A tryptophan, the second of an adjacent pair in a loop, was the most distinctive residue of the site examined on fibrinogen-like protein 1 from Euteleosteomorpha. The binder was a helical miniprotein of 64 residues. All structures and binding changes described here were computed, not measured.

Target sequence, possibly a single domain: FVRADCSEVFADDNVASGLYVIRPDGSHTALTVYCDMNNGGGWTVFQRRKDGKESFDRAWLEYKHGFGDLYSPNGEFWLGNKPLHDLTSQGNHDLRIEMEDFEGNQRYAEYKNFKLDDEKDQYQLHVGEYTGNAGDALADMNGGDVENDGRCIRHSKSGWWFSRCDSGNLNGHYYKGPYQAMADDGVVWYTWHGWWYSIKSVVMMVRAADRDHPPPANAA

Starting binder: PSVDPLAPYLSPEQVEEFERILREIVEIDDLQEWRRRVDEADEKLPLRLHRMFLQIVIRYKEER

Modelled complex:
Amino acid sequence: FVRADCSEVFADDNVASGLYVIRPDGSHTALTVYCDMNNGGGWTVFQRRKDGKESFDRAWLEYKHGFGDLYSPNGEFWLGNKPLHDLTSQGNHDLRIEMEDFEGNQRYAEYKNFKLDDEKDQYQLHVGEYTGNAGDALADMNGGDVENDGRCIRHSKSGWWFSRCDSGNLNGHYYKGPYQAMADDGVVWYTWHGWWYSIKSVVMMVRAADRDHPPPANAA
Amino acid sequence: PSVDPLAPYLSPEQVEEFERILREIVEIDDLQEWRRRVDEADEKLPLRLHRMFLQIVIRYKEER
Repeated sequence: FVRADCSEVFADDNVASGLYVIRPDGSHTALTVYCDMNNGGGWTVFQRRKDGKESFDRAWLEYKHGFGDLYSPNGEFWLGNKPLHDLTSQGNHDLRIEMEDFEGNQRYAEYKNFKLDDEKDQYQLHVGEYTGNAGDALADMNGGDVENDGRCIRHSKSGWWFSRCDSGNLNGHYYKGPYQAMADDGVVWYTWHGWWYSIKSVVMMVRAADRDHPPPANAA
Repeated sequence: PSVDPLAPYLSPEQVEEFERILREIVEIDDLQEWRRRVDEADEKLPLRLHRMFLQIVIRYKEER
């Protein structure tokens, strides 16, 4: 009856991006999510940055359950590590990250085999094969020799997995481009803009990889 | 004053070099100058170590 994710919403011919109610398999509660129906449709958005109105300097429980303004089209939010774990535990998922800088340039990164462990494993991030034009700032380059073993120094205000040895932190403090903080605490994707430039817009989303998605197949 | 988190990935000669670089950067008060020195040091490191070195620098600058 209720769709398990935005991929199923899209498969029911809902082609407009917007808010939908889903219930991931094995979840006892429905949740409202933003579905992005561009790029083949079926993307469940779990993070948005746009204007810095929402603080991302949050505690563990807030990151677990989510925070921010999901209901505004430009609202900034974090869906929650628990819902995200529930979503991505339903099968294999792709991660897509769309970014825009203050000059209007757009870049993206995609990862195969995105997975978030449960809370007892501290919602540890796993990603596979990278594609895109923003460069691979995530864990596969950093995780092989430098892992979540406690040797990474924590200076991020995001309070989450981007604060470890990754070369990105998309949950950082919102600055407007170049910034003067002592720490590298902006909205950072190192392989694109280095440490000292905070990105204007970020959208992070996941999609089931084991379901049919029309682009490129369906768009043909 | 040590680069211990980096040491498993560096030769002994590189450890000494980066400890010298760290000591120099910690003494720099000008924000833009020590950022420039970090960026220079990064050129001598694989990408996967850039954040680790930066966090070491920030830690020692905060302790100074």

Each step altered the working design, the best binder up to that point, and replacements were carried forward only where stated. Residues numbered above 64 belong to the target, and all others named belong to the binder.

## Step 1: Arg51Tyr and Ile56Phe

Two aromatic side chains entered helix 4 of the starting design, which had no reliable pose from which to read contacts. The predicted effect on binding was an impairment. The variant also lacked a dependable pose, so no contact explained the result.

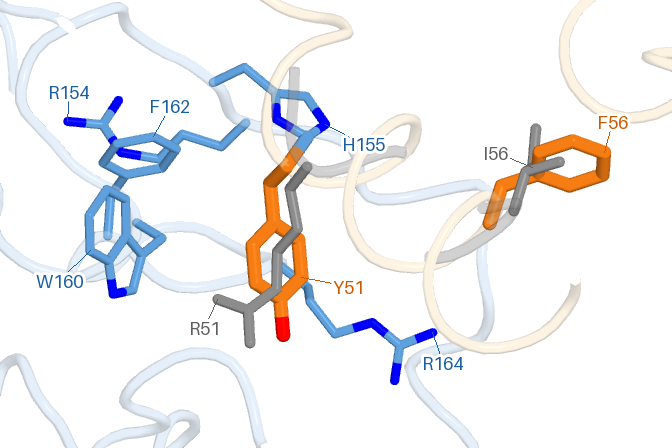
Arg51Tyr and Ile56Phe near target Arg154, Trp160 and Phe162, with the old binder laid onto the new pose (old side chains gray, new orange, target blue). Here and below, any dashes link polar atoms that lie close in one sampled model; the text follows the consensus of the predictions, so the two can differ.

## Step 2: His50Arg and Gln55Asn

His50 and Gln55, in helix 4 and without assignable contacts, became arginine and asparagine. Under this variant, interaction with the target was predicted to be strongly favoured, and both replacements were kept. A defined pose emerged in which Arg50 lay against Tyr190 and hydrogen-bonded to it, while Asn55 grazed Cys152. Arginine's reach and hydrogen-bond donors plausibly suited the tyrosine, although neither replacement was tried alone.

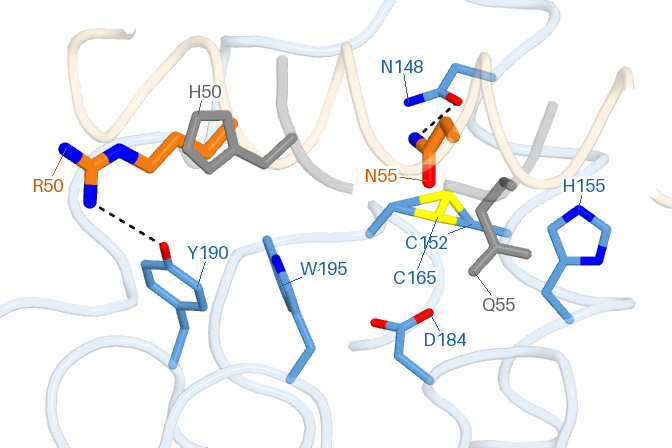
His50Arg and Gln55Asn with target Cys152, Tyr190 and Trp195.

## Step 3: Ile58Trp

Ile58 in helix 4 had rested against His155 and Ala183. With tryptophan in its place, the modelled binder appeared to fall far short of the working design. It could no longer be placed with confidence, perhaps because the indole was too bulky for that space.

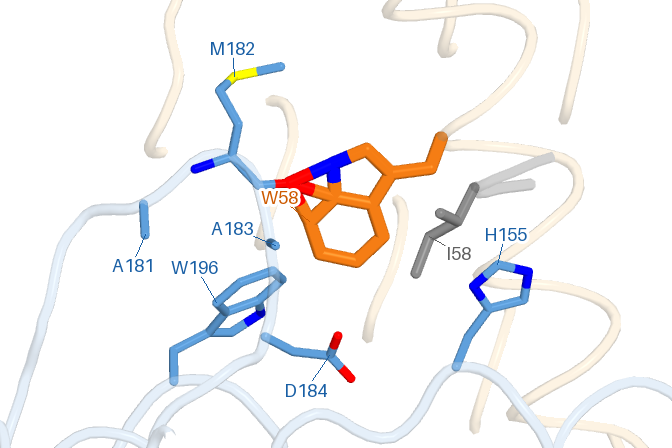
Ile58Trp with target His155, Met182 and Ala183.

## Step 4: Arg50Ala and Ile58Ala

Alanine replaced both Arg50, the partner of Tyr190, and Ile58, which met His155 and Ala183. The computed result was a large impairment, with no credible pose. Truncation presumably removed support at two points along helix 4, in unknown proportions.

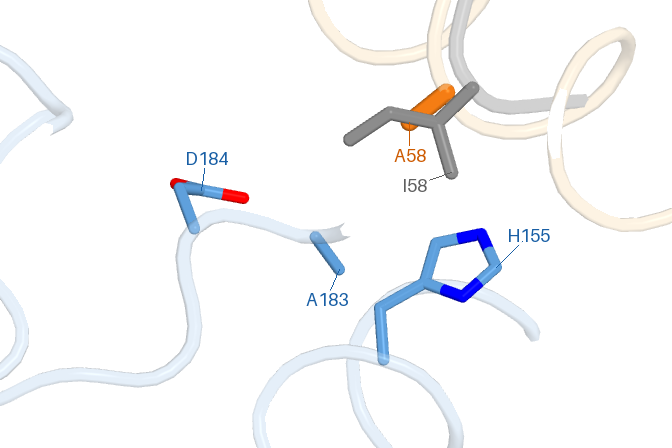
Ile58Ala, laid onto the earlier pose, with target His155, Ala183 and Asp184.

## Step 5: Leu47Thr and Asn55His

In helix 4, Leu47 had leaned on Tyr190 and Thr191 of a target helix, and Asn55 had only brushed Cys152. With threonine and histidine there, binding was predicted to be disfavoured. His55 met Arg164 and hydrogen-bonded to Asp184, but Thr47 scarcely reached Ser167 and Tyr190. Arg51 also traded contact with Cys165 for a bond to the Gly168 backbone. The lost leucine packing may have outweighed the polar gains.

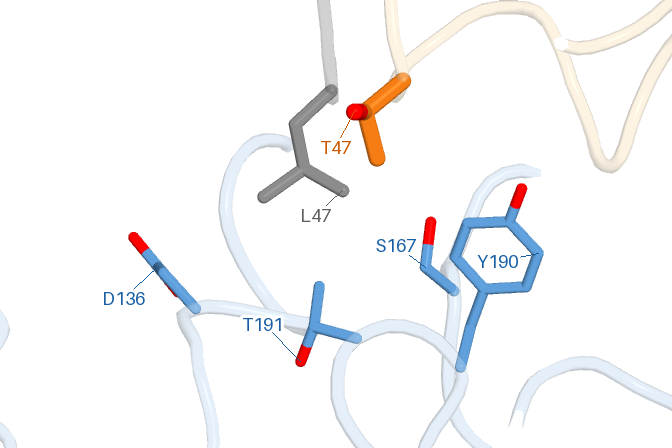
Leu47Thr with target Ser167, Tyr190 and Thr191.

## Step 6: Arg35Ile

Arg35 in helix 3 had hydrogen-bonded to the backbone of Tyr179 and Ala181 while lying against Gln180 and Trp196. With isoleucine substituted, the binder was expected to underperform the working design by a wide margin. Its pose became uncertain, probably because a branched hydrocarbon cannot donate hydrogen bonds to that loop.

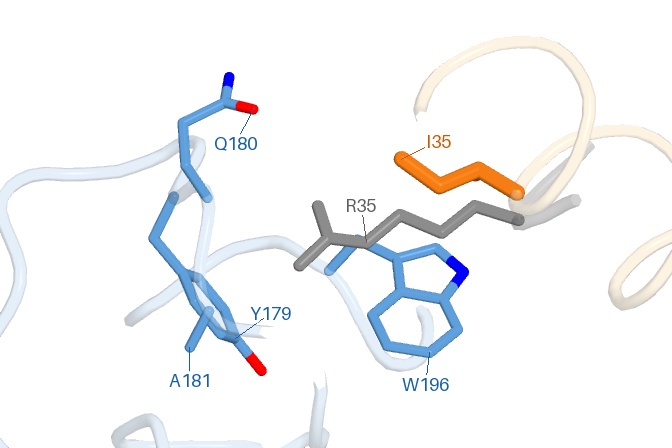
Arg35Ile, superposed on the earlier pose, with target Tyr179, Ala181 and Trp196.

## Step 7: Arg50Trp

Tryptophan replaced Arg50, which had both packed and hydrogen-bonded with Tyr190. A severe impairment was predicted, and no reliable pose remained. A rigid ring apparently could not stand in for the flexible, charged arginine, consistent with the poor showing of designs carrying histidine or alanine here.

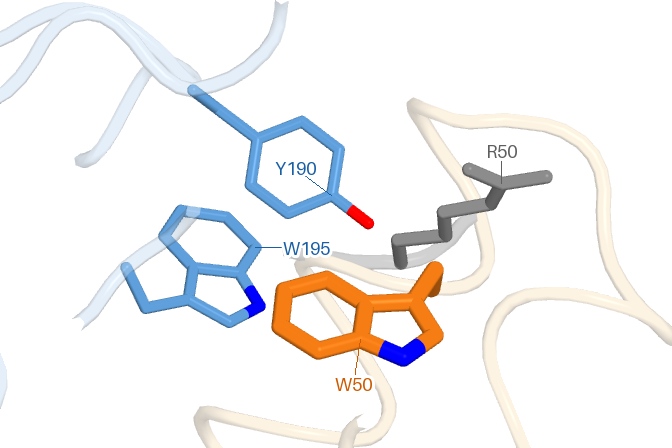
Arg50Trp, laid onto the earlier pose, with target Tyr190 and Trp195.

## Step 8: Arg48Met and Arg51Glu

In helix 4, Arg48 had touched Asp140. Arg51 had formed a salt bridge with Asp184, bonded to the Asp166 backbone and lain against Cys165 and Trp195. Under the double replacement, the computed interaction was heavily disfavoured. No settled pose was found. Glutamate near Asp184 would likely be repelled, though Arg48Met may also have contributed.

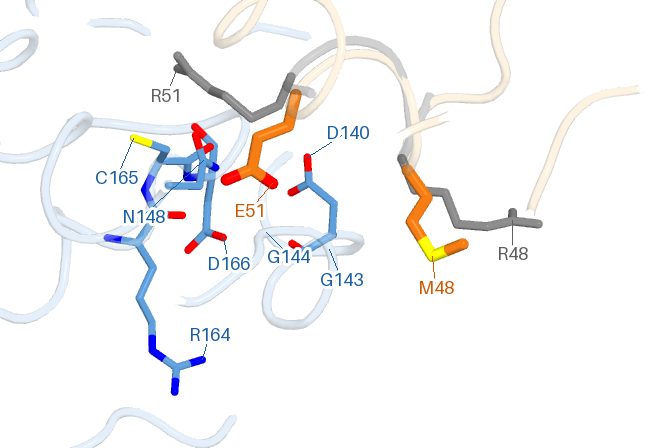
Arg48Met and Arg51Glu, superposed on the earlier pose, with target Asp140, Cys165 and Asp166.

## Step 9: Arg35Phe and Asn55Phe

Phenylalanine replaced both Arg35, which bonded to the Tyr179 and Ala181 backbone, and Asn55, which skimmed Cys152. The modelled binder appeared far weaker than the working design and had no trustworthy placement. Loss of hydrogen bonding at position 35 would fit step 6, but crowding at position 55 could not be excluded.

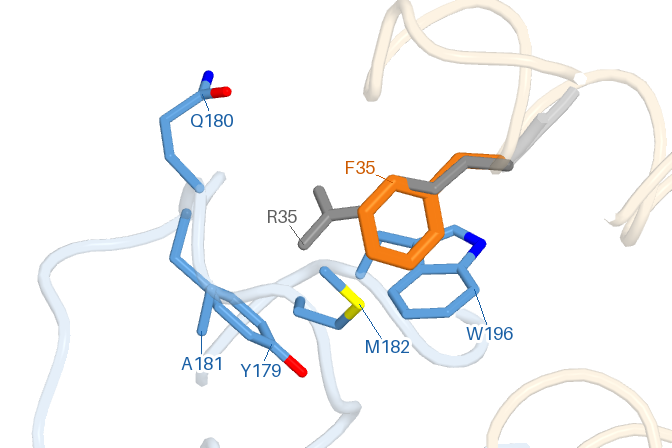
Arg35Phe, laid onto the earlier pose, with target Tyr179, Ala181 and Trp196.

## Step 10: Val38Tyr and Asp42Leu

In helix 3, Val38 had lightly touched Trp195 and Trp196, and Asp42 had hydrogen-bonded to Tyr190 and Trp195. Tyrosine and leucine at these positions brought a large predicted impairment. The pose was unresolved. Leucine cannot accept hydrogen bonds, and tyrosine may have crowded the tryptophans, so either could have been responsible.

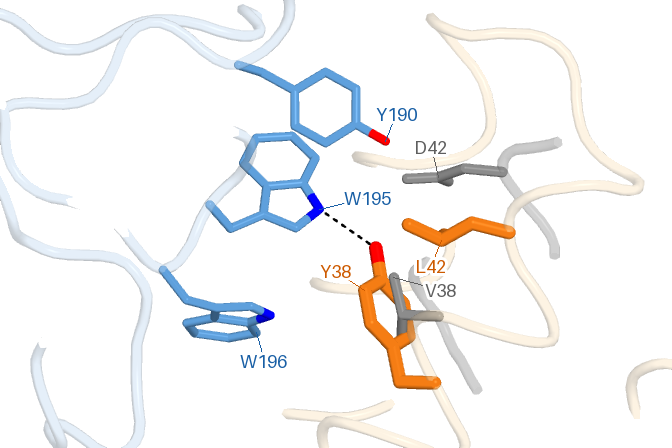
Val38Tyr and Asp42Leu with target Tyr190, Trp195 and Trp196.

## Step 11: Gln32Glu and Arg35Lys

Gln32 in helix 3 had hydrogen-bonded to Gln180, beside the bonds from Arg35 to Tyr179 and Ala181. Under the glutamate and lysine variant, binding was expected to be disfavoured. Glu32 hardly met Gln180, and Lys35 retained Tyr179 and Trp196 but lost Gln180 and Ala181. New packing of Leu31 and Lys61 against Met182, and of Val38 against Trp196, seemingly did not repay the missing hydrogen bonds.

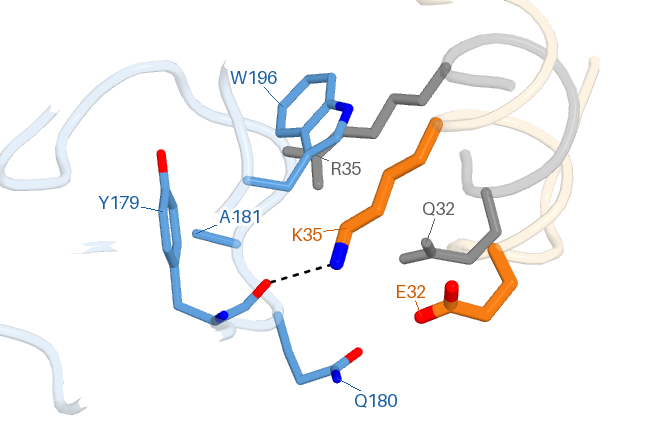
Gln32Glu and Arg35Lys with target Tyr179, Gln180 and Ala181.

## Step 12: Leu31Ala

Leu31 in helix 3 had rested on Gln180. With alanine in place, the binder was predicted to trail the working design. Ala31 made no lasting contact, Trp34 left Met182, and Arg48 left Asp140. Arg51 gained a bond to the Arg164 backbone but came close to that residue's positive charge. The leucine may therefore have helped seat the wider interface.

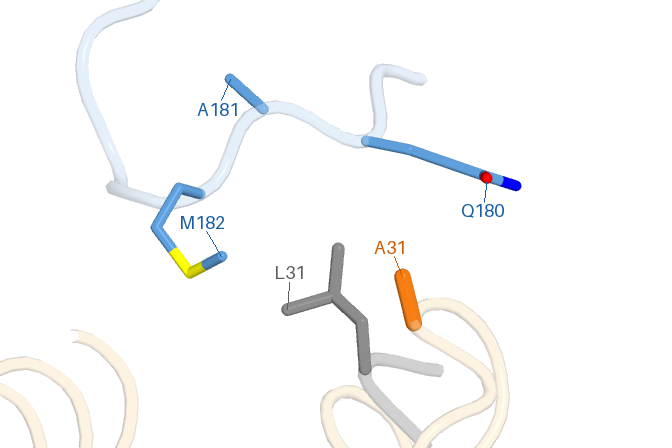
Leu31Ala with target Gln180, Ala181 and Met182.

## Step 13: Leu31Ala and Arg48Lys

Leu31, the neighbour of Gln180, was again shortened, and lysine replaced Arg48 beside Asp140. The calculation indicated a large impairment. Ala31 was again disengaged and Lys48 only grazed Asp140, while Arg35 gained packing against Ala181 and Arg51 approached Arg164 as before. Comparison with step 12 suggested an added cost from lysine, which the contacts did not clearly explain.

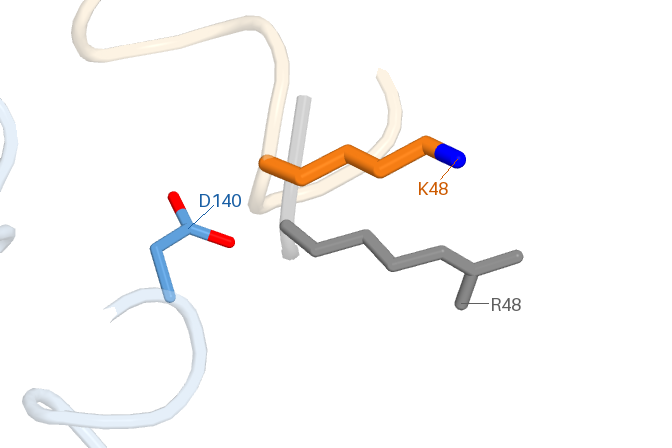
Arg48Lys with target Asp140.

## Step 14: Leu47Asn and Ile58Leu

Leu47 had covered Tyr190 and Thr191, and Ile58 had met His155 and Ala183. With asparagine and leucine substituted, the modelled interaction was disfavoured. Asn47 made only glancing contact with Asp140, Tyr190 and Thr191, and Leu58 kept Ala183 alone. As in step 5, a small polar residue seemed a poor substitute at position 47, though neither step isolated it.

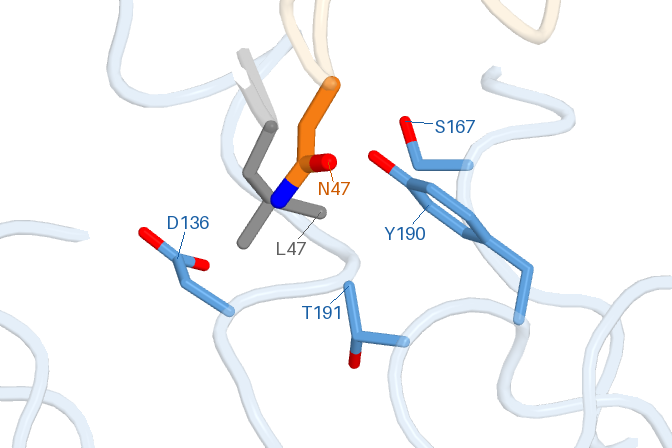
Leu47Asn with target Ser167, Tyr190 and Thr191.

## Step 15: Met52Arg and Ile58Met

In helix 4, Met52 had no stable target partner, whereas Ile58 lay against His155 and Ala183. With arginine and methionine in place, the binder was predicted to outbind the working design, and both were kept. Arg52 formed a salt bridge with Glu147, and Met58 settled against Met182 and Ala183, although Arg48 lost Asp140. The gain could have come from the charge pair, from methionine's flexible fit, or from both.

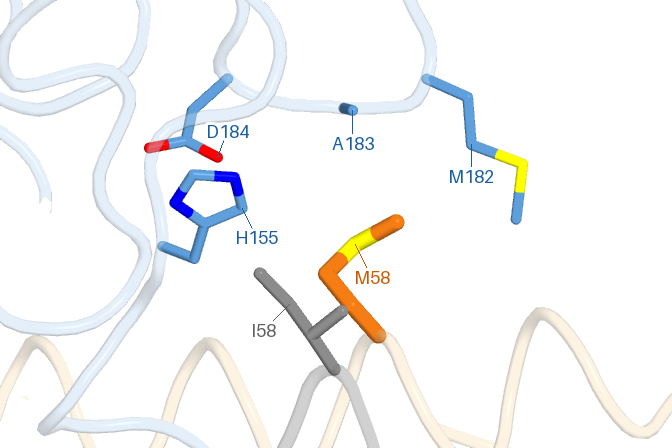
Ile58Met with target His155, Met182 and Ala183.

## Step 16: Arg51Met and Lys61Phe

Arg51 had lain among Arg164, Cys165, Asp166 and Trp195, bonding to the Asp166 backbone and pairing with Asp184. Lys61, further along helix 4, had no persistent contact. Replacing both caused a major computed impairment and left the pose undefined. Methionine offers length without charge or hydrogen-bond donors, which made it the likelier cause, though Phe61 was not tested separately.

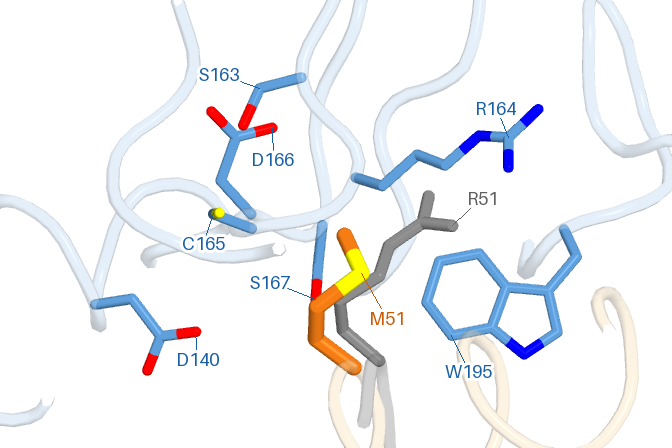
Arg51Met, superposed on the earlier pose, with target Arg164, Asp166 and Trp195.

## Step 17: Arg35Asn

Asparagine replaced Arg35, which still bonded to the Tyr179 and Ala181 backbone and touched Gln180 and Trp196. Under this variant, interaction was predicted to be favoured, and it became the working design. Asn35 preserved the Ala181 bond and Trp196 packing, and its own backbone hydrogen-bonded to Trp196. Leu31 gained Ala181 and Val38 gained Trp196, while Gln32 exchanged its Gln180 bond for packing and Met58 lost Met182. A shorter donor may have let helix 3 sit closer.

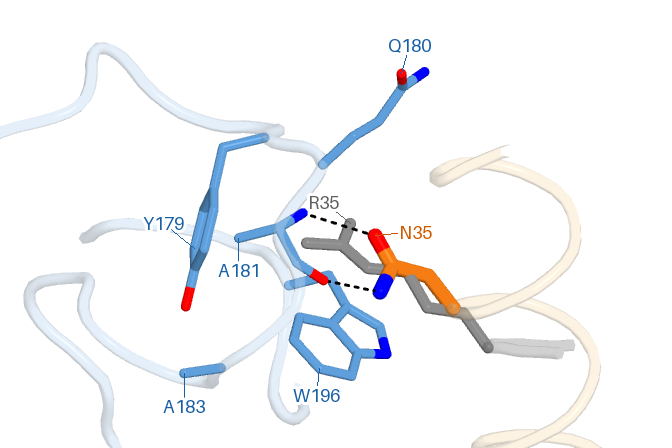
Arg35Asn with target Tyr179, Ala181 and Trp196.

## Step 18: Trp34Phe and Asn35His

In helix 3, Trp34 had contacted Met182 and Trp196, and Asn35 had engaged Ala181 and Trp196. With phenylalanine and histidine in place, the modelled binder appeared to outbind the working design, and both were retained. Phe34 kept only Met182. His35 bonded to the Ala181 backbone and lay against Gln180 and Trp196. Its ring plausibly combined hydrogen bonding with broader packing, but the two replacements were not separated.

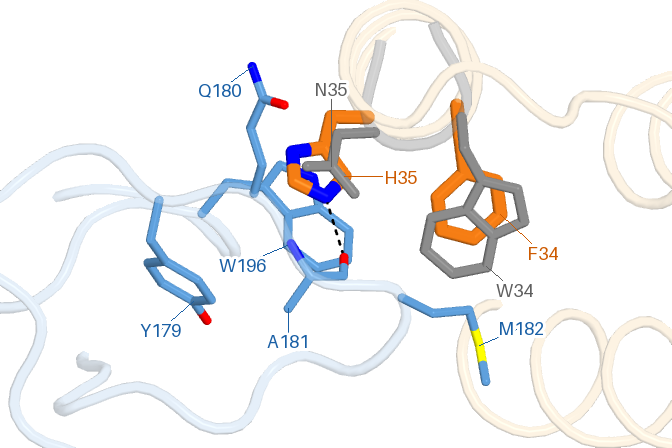
Trp34Phe and Asn35His with target Gln180, Ala181, Met182 and Trp196.

## The resulting design and the target's preferences

The best design overall came from step 18: PSVDPLAPYLSPEQVEEFERILREIVEIDDLQEFHRRVDEADEKLPLRLRRRFLNIVMRYKEER

It carried Trp34Phe, Arg35His, His50Arg, Met52Arg, Gln55Asn and Ile58Met. Its interface was confidently modelled, and its predicted binding was far better than that of the starting design.

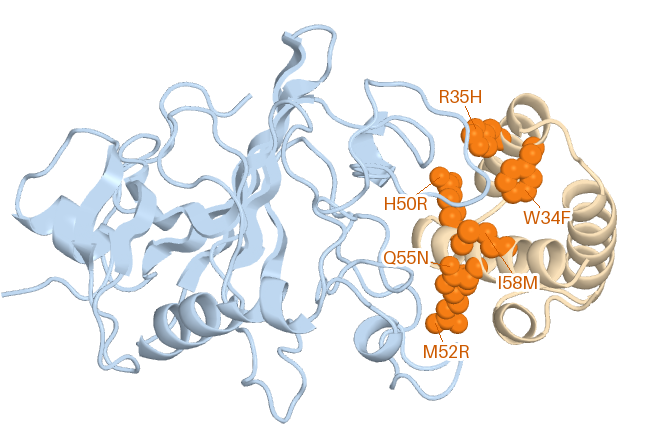
The final complex, with the target pale blue, the binder pale orange and side chains that differ from the start as orange spheres.

The predictions favoured polar anchors on binder helices 3 and 4, flanked by nonpolar packing. Arginine suited position 50, against Tyr190, and position 51, where it reached Asp184 and the Asp166 backbone. Aspartates at 39 and 42 supplied hydrogen-bond acceptors, the first for Trp196 and the second for Tyr190 and Trp195. Position 35 did best with a compact donor to the Ala181 backbone, either asparagine or histidine.

Around these anchors, the models favoured leucine at 31 and 47 and accommodated methionine at 58. Phe34 and Lys61 lay against Met182, and Val38 and Leu54 against Trp196. The Arg52 salt bridge was not among the final contacts, so its value remained uncertain.

The predictions argued against hydrophobic replacement of the anchors at 35, 42, 50 and 51, negative charge at 51, smaller side chains at 31 and 47, lysine at 48, and large aromatic rings at 38 and 58. This evidence was firmest at positions 31, 35, 50 and 58, where replacements were tried singly.